# Reshaping a nanobody against a BFD-like [2Fe-2S]-binding domain

The starting design is a 126-residue nanobody (VHH) that sits against a mostly helical patch of its target, a BFD-like [2Fe-2S]-binding domain-containing protein from Erysipelotrichales. All structures and binding changes here are computed, and none is measured in the lab.

Target: MKLEKIQKPDYLKVRHAMIAGARTIEDVKVMTDLDTVEYENDIKAILASICGCKGTSLQQVVTLANEGKTVEEIKEITGTATACGRCIHLLEAVVAAKK

Starting design: EVQLQASGGGLVQAGGSLRLSCAASGRTSRIIATAWFRQAPGKEREFVTAIIIRTGYTSYTDSVKGRFTISRDNAKNTVYLEMNSLKPEDTAVYYCATMVKISARGWTVAEDYDYWGQGTQVTVSS

Predicted complex (target, then binder):
Amino acid sequence: MKLEKIQKPDYLKVRHAMIAGARTIEDVKVMTDLDTVEYENDIKAILASICGCKGTSLQQVVTLANEGKTVEEIKEITGTATACGRCIHLLEAVVAAKK
Amino acid sequence: EVQLQASGGGLVQAGGSLRLSCAASGRTSRIIATAWFRQAPGKEREFVTAIIIRTGYTSYTDSVKGRFTISRDNAKNTVYLEMNSLKPEDTAVYYCATMVKISARGWTVAEDYDYWGQGTQVTVSS
Repeated sequence: MKLEKIQKPDYLKVRHAMIAGARTIEDVKVMTDLDTVEYENDIKAILASICGCKGTSLQQVVTLANEGKTVEEIKEITGTATACGRCIHLLEAVVAAKK
Repeated sequence: EVQLQASGGGLVQAGGSLRLSCAASGRTSRIIATAWFRQAPGKEREFVTAIIIRTGYTSYTDSVKGRFTISRDNAKNTVYLEMNSLKPEDTAVYYCATMVKISARGWTVAEDYDYWGQGTQVTVSS
């Protein structure tokens, strides 16, 4: 996934918000102090993925979780959490919530 | 504005158990996460555990994993800390705190929590 202008601290805010249940730009607006107008395209790209390094889609992970796949199975299938420690925590949260 | 009431502390022998409560009132719909921190005399406040209110995701400091369990009852706006297999080193004032805006630093940094309850004393005798 390619990001245009968001910097690492603000990227991490979006990832932590996703761990806390955020899925839409409105969720991010409510849960963070980010300028969701200025960073709109970057935030949408982050929300659609679970892992920046692999570009794994959020929906792909949600689908696998609802099929009963474990965190370890999803890591094998998608390559998620192979490069970034934040990816594993979000993966765990999505699998637990199945959304 | 969120108000927090921490309770349930006390004196127990090593190996014993306690259950702490953190009851929230006010604008509770804005609470994203609730955490427990503790501070022993002469020491800095340290992160113990947190729970994400919406999803139930939990995080624990290593020294309490397997012994402490954080849980929530969203209908009562209350978070619980069940402390088992207590050790003298768990002796501290325990504080609950809530986060209403997400931090870049995750869940373990006290300065990122917006509202704090009064402490409740936990004393574990040998």

Residues are numbered sequentially along each chain, not by an antibody scheme. The binder's CDR3 lies along target P9 to I19 and reaches target V30 to T32. Its CDR2 meets target I19 to G21, D27, H89 and A93, while CDR1 touches target M31. Each candidate is compared with its parent, the best design up to that point.

## S103L

Binder S103, in CDR3, hydrogen-bonds through its backbone to target H16. The predicted outcome for S103L is a gain, and the candidate becomes the parent.

The leucine only grazes target K13, H16 and D33, so its own contacts don't explain this. Shifts elsewhere may matter: binder I32 reaches target V30 and binder T55 engages target A20, although links to target G21 and H89 disappear.

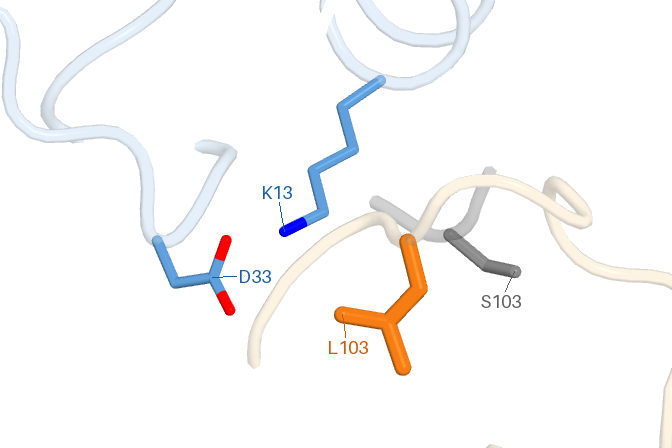
S103L near target K13 and D33, with the old side chain gray, the new one orange and target residues blue. The close-ups each come from a single predicted structure, whose polar contacts are dashed; the text goes by what most predictions agree on, which may be fewer bonds.

## R54K

Binder R54, in CDR2, forms a salt bridge with target D27 and rests against target M31. With R54K in place, the target is predicted to be engaged about as well as by the parent, which stays.

Lysine loses the M31 contact but keeps the salt bridge, suggesting that either positive side chain serves.

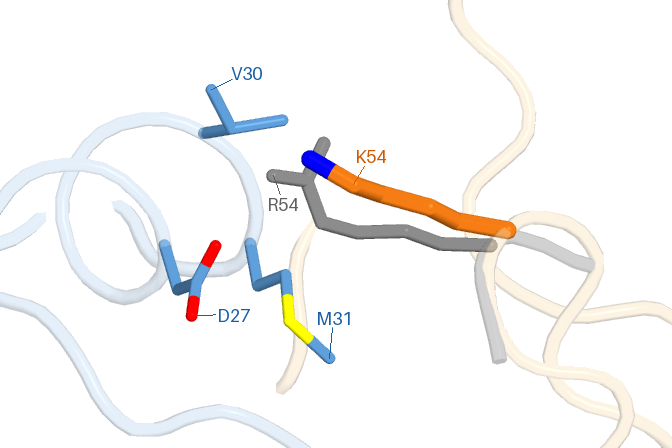
R54K with target D27, V30 and M31.

## A104S and R105W

In CDR3, A104 touches target P9 and bonds through its backbone to target H16, which binder R105 only brushes. These substitutions render the binder far less potent in the prediction and are dropped.

The tryptophan lies against target L12, H16 and R86, but the serine loses both of alanine's interactions. The added bulk may displace the loop, though neither substitution is tested alone.

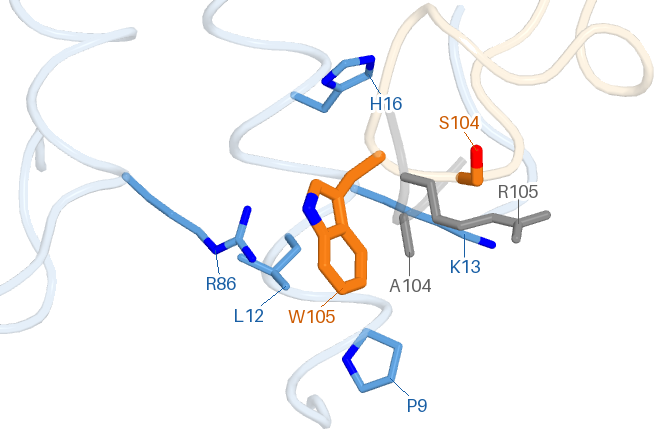
A104S and R105W with target P9, L12, K13, H16 and R86.

## I52M and L103G

I52, in CDR2, contacts target A20, while binder L103 skims target K13, H16 and D33. This pair yields a tighter predicted binder and is carried forward.

Methionine covers target I19 as well as A20, and glycine restores the backbone bond to target H16. Binder T55 now bonds to the backbone of target I19 instead of A20 and touches A97, and binder Y57 regains its bond to target H89. A longer hydrophobic side chain and a more flexible loop could both help.

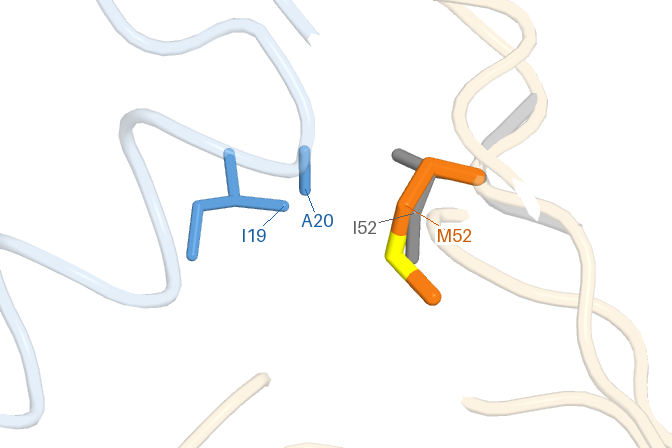
I52M with target I19 and A20, the old binder overlaid on the new pose.

## V100F and I102Y

In CDR3, V100 hardly reaches target V30 and M31. Binder I102 sits against target H16 and A17 and pairs backbones with target M31. Against the parent, the computed result is a loss, so both are set aside.

Phenylalanine gains nothing. Tyrosine keeps the backbone pairing but trades H16 for target A20 and M31, and binder G106 loses its backbone bond to H16. A looser hold on that histidine may be the cost.

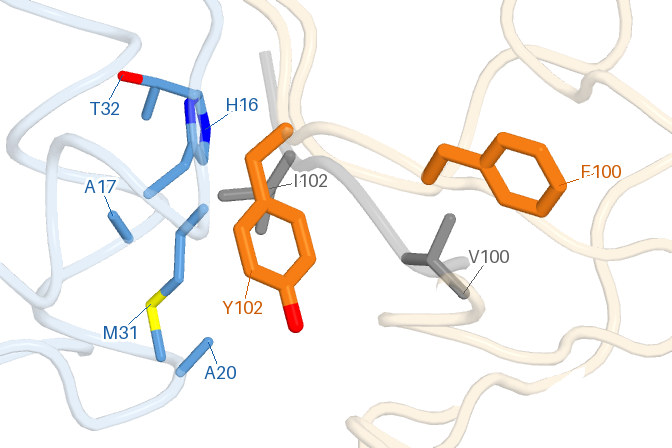
I102Y and V100F with target H16, A17, A20, M31 and T32.

## K101L

Binder K101 hydrogen-bonds to the backbone of target V30 and T32 and leans on T32. With K101L, predicted engagement matches the parent's, and lysine stays.

Leucine gives up those bonds and nestles against target M31 and T32. Nonpolar contact seems to compensate for the lost polar ones.

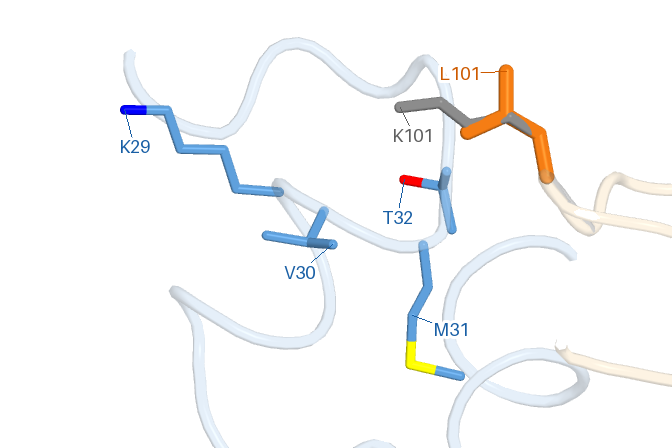
K101L with target K29, V30, M31 and T32.

## A104R

Binder A104 still touches target P9 and bonds to target H16. A104R leaves the binder neither more nor less potent in the model and is not kept.

Arginine preserves both interactions, so this position apparently has room for a long, flexible side chain.

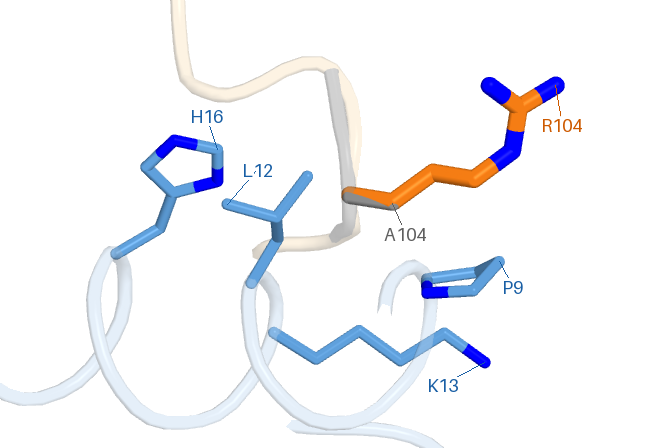
A104R with target P9, L12, K13 and H16.

## M52H and W107L

Binder M52 covers target I19 and A20, and W107, in CDR3, lies against target H16 and I19. The pair yields a much looser predicted binder and is discarded.

Histidine keeps methionine's partners, but leucine finds no lasting contact, and binder G103 loses its bond to target H16. The missing tryptophan ring is the likelier cause, though a more polar residue at 52 could contribute.

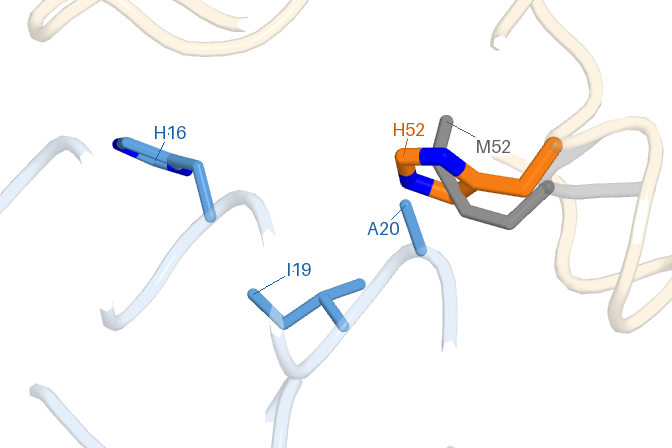
M52H with target H16, I19 and A20.

## Y57T

Y57, in CDR2, spans target I19, H89, E92 and A93 and hydrogen-bonds to H89. The predicted outcome for Y57T is a loss, and the parent stands.

Threonine reaches only I19, and binder T55 loses target A97. A short side chain evidently cannot bridge the two target helices as the ring does.

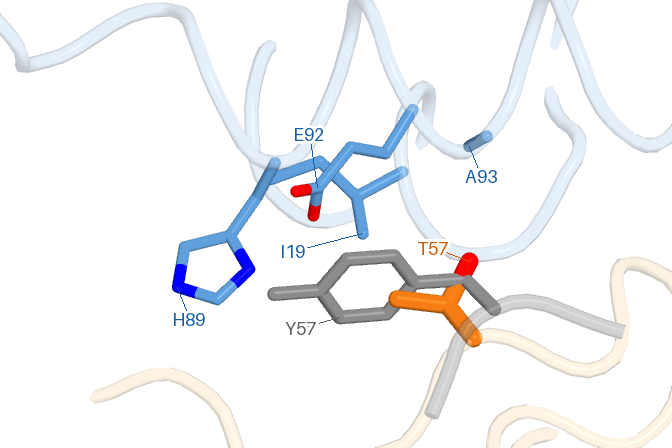
Y57T with target I19, H89, E92 and A93.

## Y57D and K101Y

Binder Y57 bridges those helices, while K101 bonds to the backbone of target V30 and T32. With both replaced, the target is engaged far worse in the model, and neither is kept.

Aspartate scarcely reaches target I19, and binder M52 and T55 lose their hold on it. The new tyrosine touches target T32 and D33 without lysine's bonds. Given Y57T, losing the ring at 57 probably explains part of the drop, and a negative charge near target E92 may add to it.

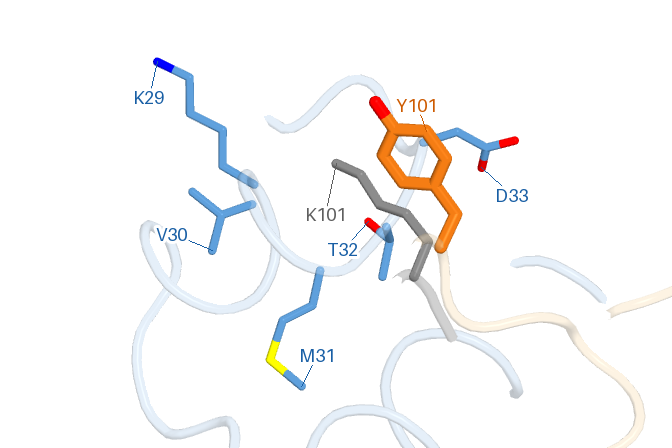
K101Y with target K29, V30, M31, T32 and D33.

## T55L and Y57R

T55, in CDR2, bonds to the backbone of target I19 and touches A20 and A97, close to where binder Y57 lies. These substitutions make the binder less potent in the prediction and are dropped.

Leucine contacts target A20, G21 and A97 but has no hydroxyl for the bond. Arginine forms a salt bridge with target E92 while losing I19 and H89. The charge pair apparently cannot offset the combined losses.

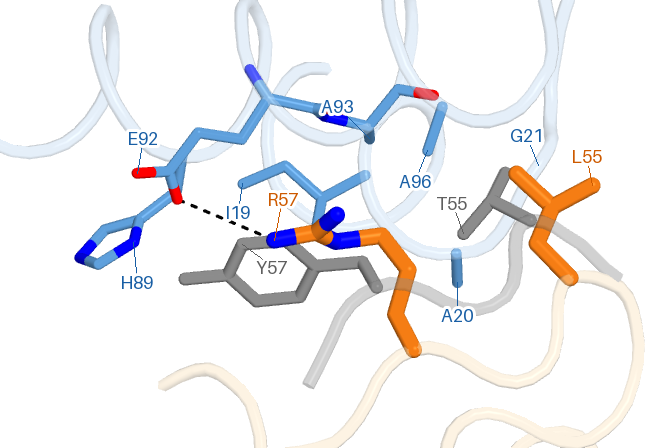
T55L and Y57R with target I19, A20, G21, H89, E92, A93 and A96.

## Y57W and I102M

Binder Y57 covers target I19, H89, E92 and A93, and binder I102 meets target H16, A17 and the M31 backbone. Together the substitutions give a tighter predicted binder, which becomes the parent.

Tryptophan covers the same residues, with its hydrogen bond going to E92 instead of H89. Methionine keeps isoleucine's contacts. A broader ring or a more pliable chain may fit better, but the credit cannot be divided.

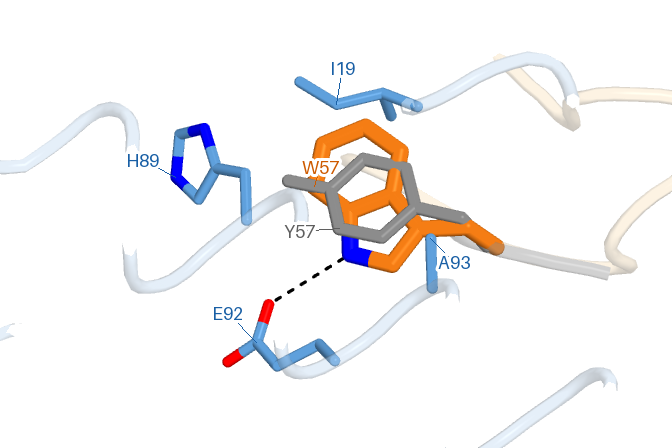
Y57W with target I19, H89, E92 and A93.

## A104L and G106N

Binder A104 and G106 both bond through their backbones to target H16, and A104 touches target P9. The computed outcome is a loss, so the parent is unchanged.

Both bonds vanish, as does the one from binder G103, although binder R105 gains one. Since arginine fits at 104, size alone there is an unlikely cause. Leucine's branching or the loss of glycine may reshape the turn.

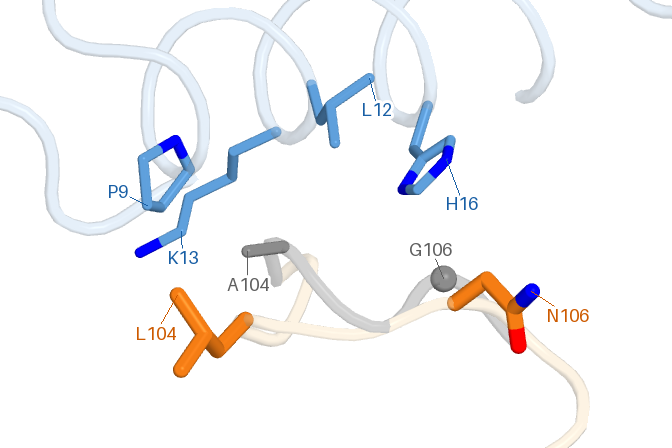
A104L and G106N with target P9, L12, K13 and H16.

## W57P and V100W

Binder W57 stretches from target I19 to H89, E92 and A93, whereas binder V100 only brushes target V30 and M31. With this pair in place, predicted engagement is far worse, and the candidate is rejected.

Proline touches only target A20, binder M52 and T55 lose target I19, and W100 remains peripheral. The damage probably comes mainly from position 57, where proline also constrains the backbone.

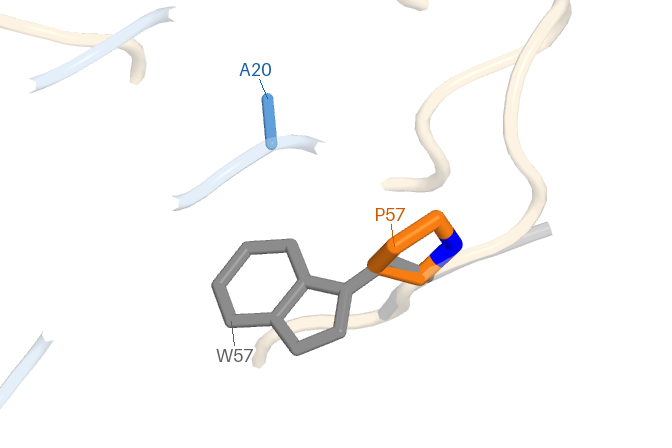
W57P with target A20, the old binder overlaid on the new pose.

## I32L

Binder I32, in CDR1, rests on target M31. I32L leaves predicted potency essentially unchanged, and isoleucine stays.

Leucine makes the same contact, so the two similar hydrophobic side chains seem interchangeable here.

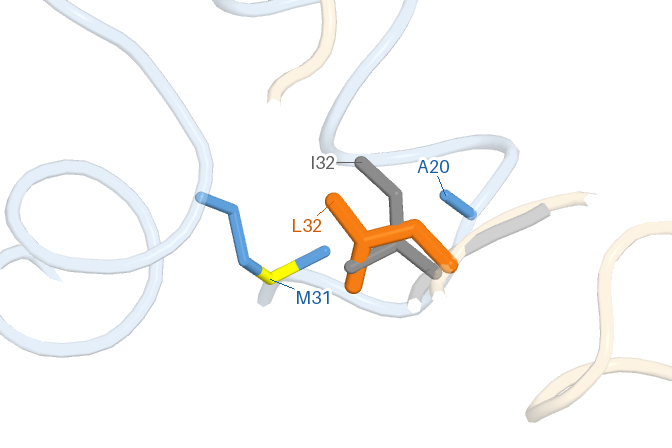
I32L with target A20 and M31.

## G103D

Binder G103 bonds through its backbone to target H16. G103D yields a binder predicted to be equivalent to the parent and is not adopted.

Aspartate keeps the bond, and its proximity to the like-charged target D33 carries no evident cost. Glycine's flexibility therefore seems dispensable at this position.

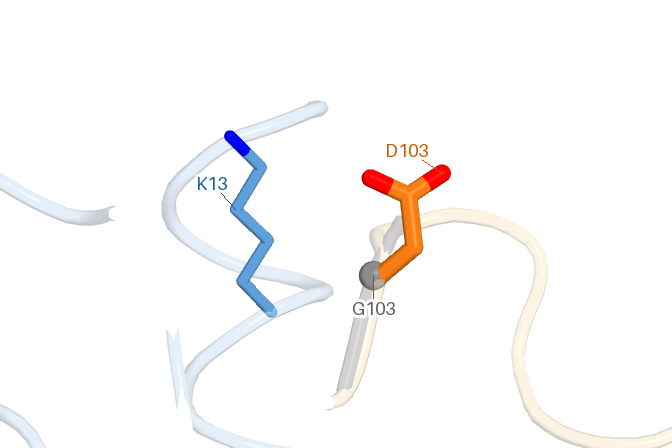
G103D with target K13.

## W57T

Binder W57 lies across target I19, H89, E92 and A93 and bonds to E92. The predicted outcome for W57T is a large loss, and tryptophan stays.

Threonine just grazes I19, and binder T55 again loses target A97. With no accompanying substitution, this is strong evidence that the model favors a large ring here.

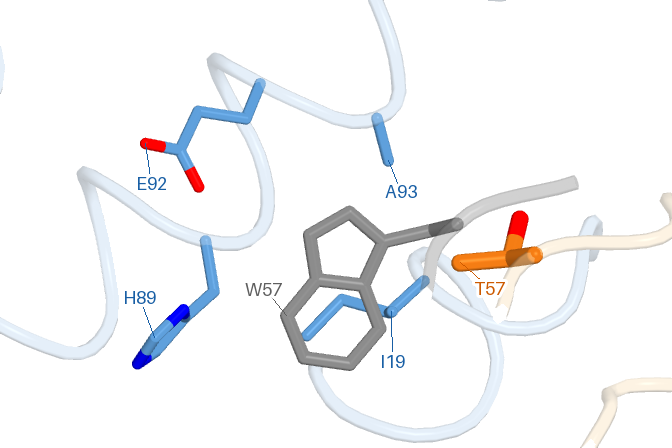
W57T with target I19, H89, E92 and A93.

## M52Y and R54W

Binder M52 covers target I19 and A20, and binder R54 pairs with target D27. With both made aromatic, the target is engaged worse in the prediction, and the parent stands.

Tyrosine keeps methionine's partners, while tryptophan lies against target D27 and M31 without a salt bridge. Binder T55 and W57 lose their hydrogen bonds, suggesting that the bulkier loop seats poorly.

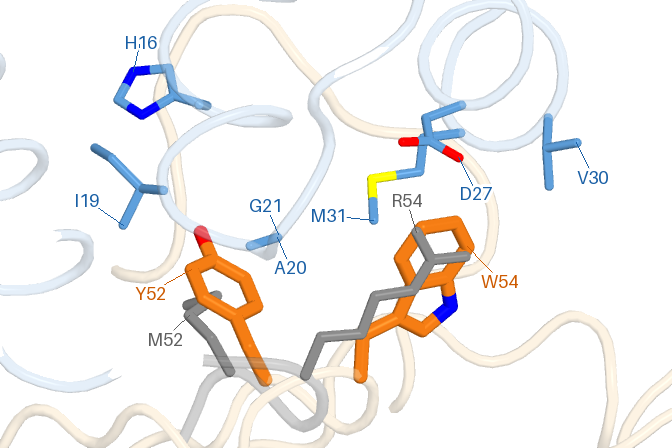
R54W and M52Y with target H16, I19, A20, G21, D27, V30 and M31.

## The resulting design

The best design carries I52M, Y57W, I102M and S103G, the last reached by way of leucine. It is predicted to bind far better than the starting design, with a confidently modelled interface.

Final design: EVQLQASGGGLVQAGGSLRLSCAASGRTSRIIATAWFRQAPGKEREFVTAIMIRTGWTSYTDSVKGRFTISRDNAKNTVYLEMNSLKPEDTAVYYCATMVKMGARGWTVAEDYDYWGQGTQVTVSS

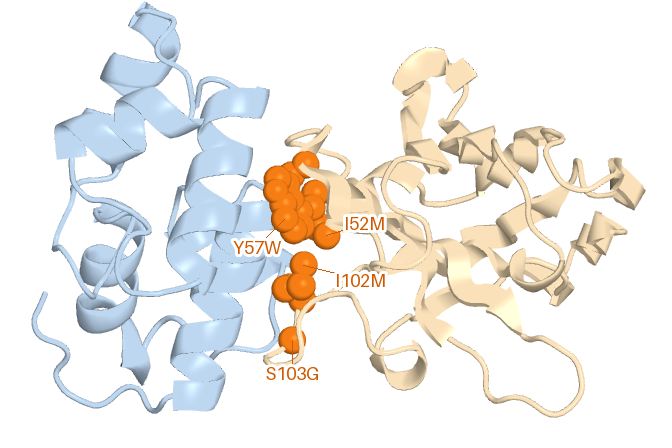
The whole final complex, with the target pale blue, the binder pale orange and side chains that differ from the start as orange spheres.

## What this target wants

Most clearly, the predictions favor a large aromatic residue at binder position 57, spanning target I19, H89, E92 and A93. Every candidate with a non-aromatic residue there fares worse. Around it, they favor methionine at 52 over target I19 and A20, threonine at 55 bonding to the I19 backbone, and a positive charge at 54 facing target D27, though these preferences rest largely on paired substitutions.

In CDR3, the favored designs surround target H16 with backbone bonds from binder positions 103, 104 and 106, a flexible hydrophobic residue at 102 and tryptophan at 107. Binder 102 also pairs backbones with target M31, which an aliphatic residue at binder 32 touches. Positions 101, 103 and 104 each tolerate quite different side chains.

The predictions argue against shrinking 57 or 107, crowding 52 and 54 with rings, and disturbing the turn around target H16. Large rings at 100 find almost nothing to touch.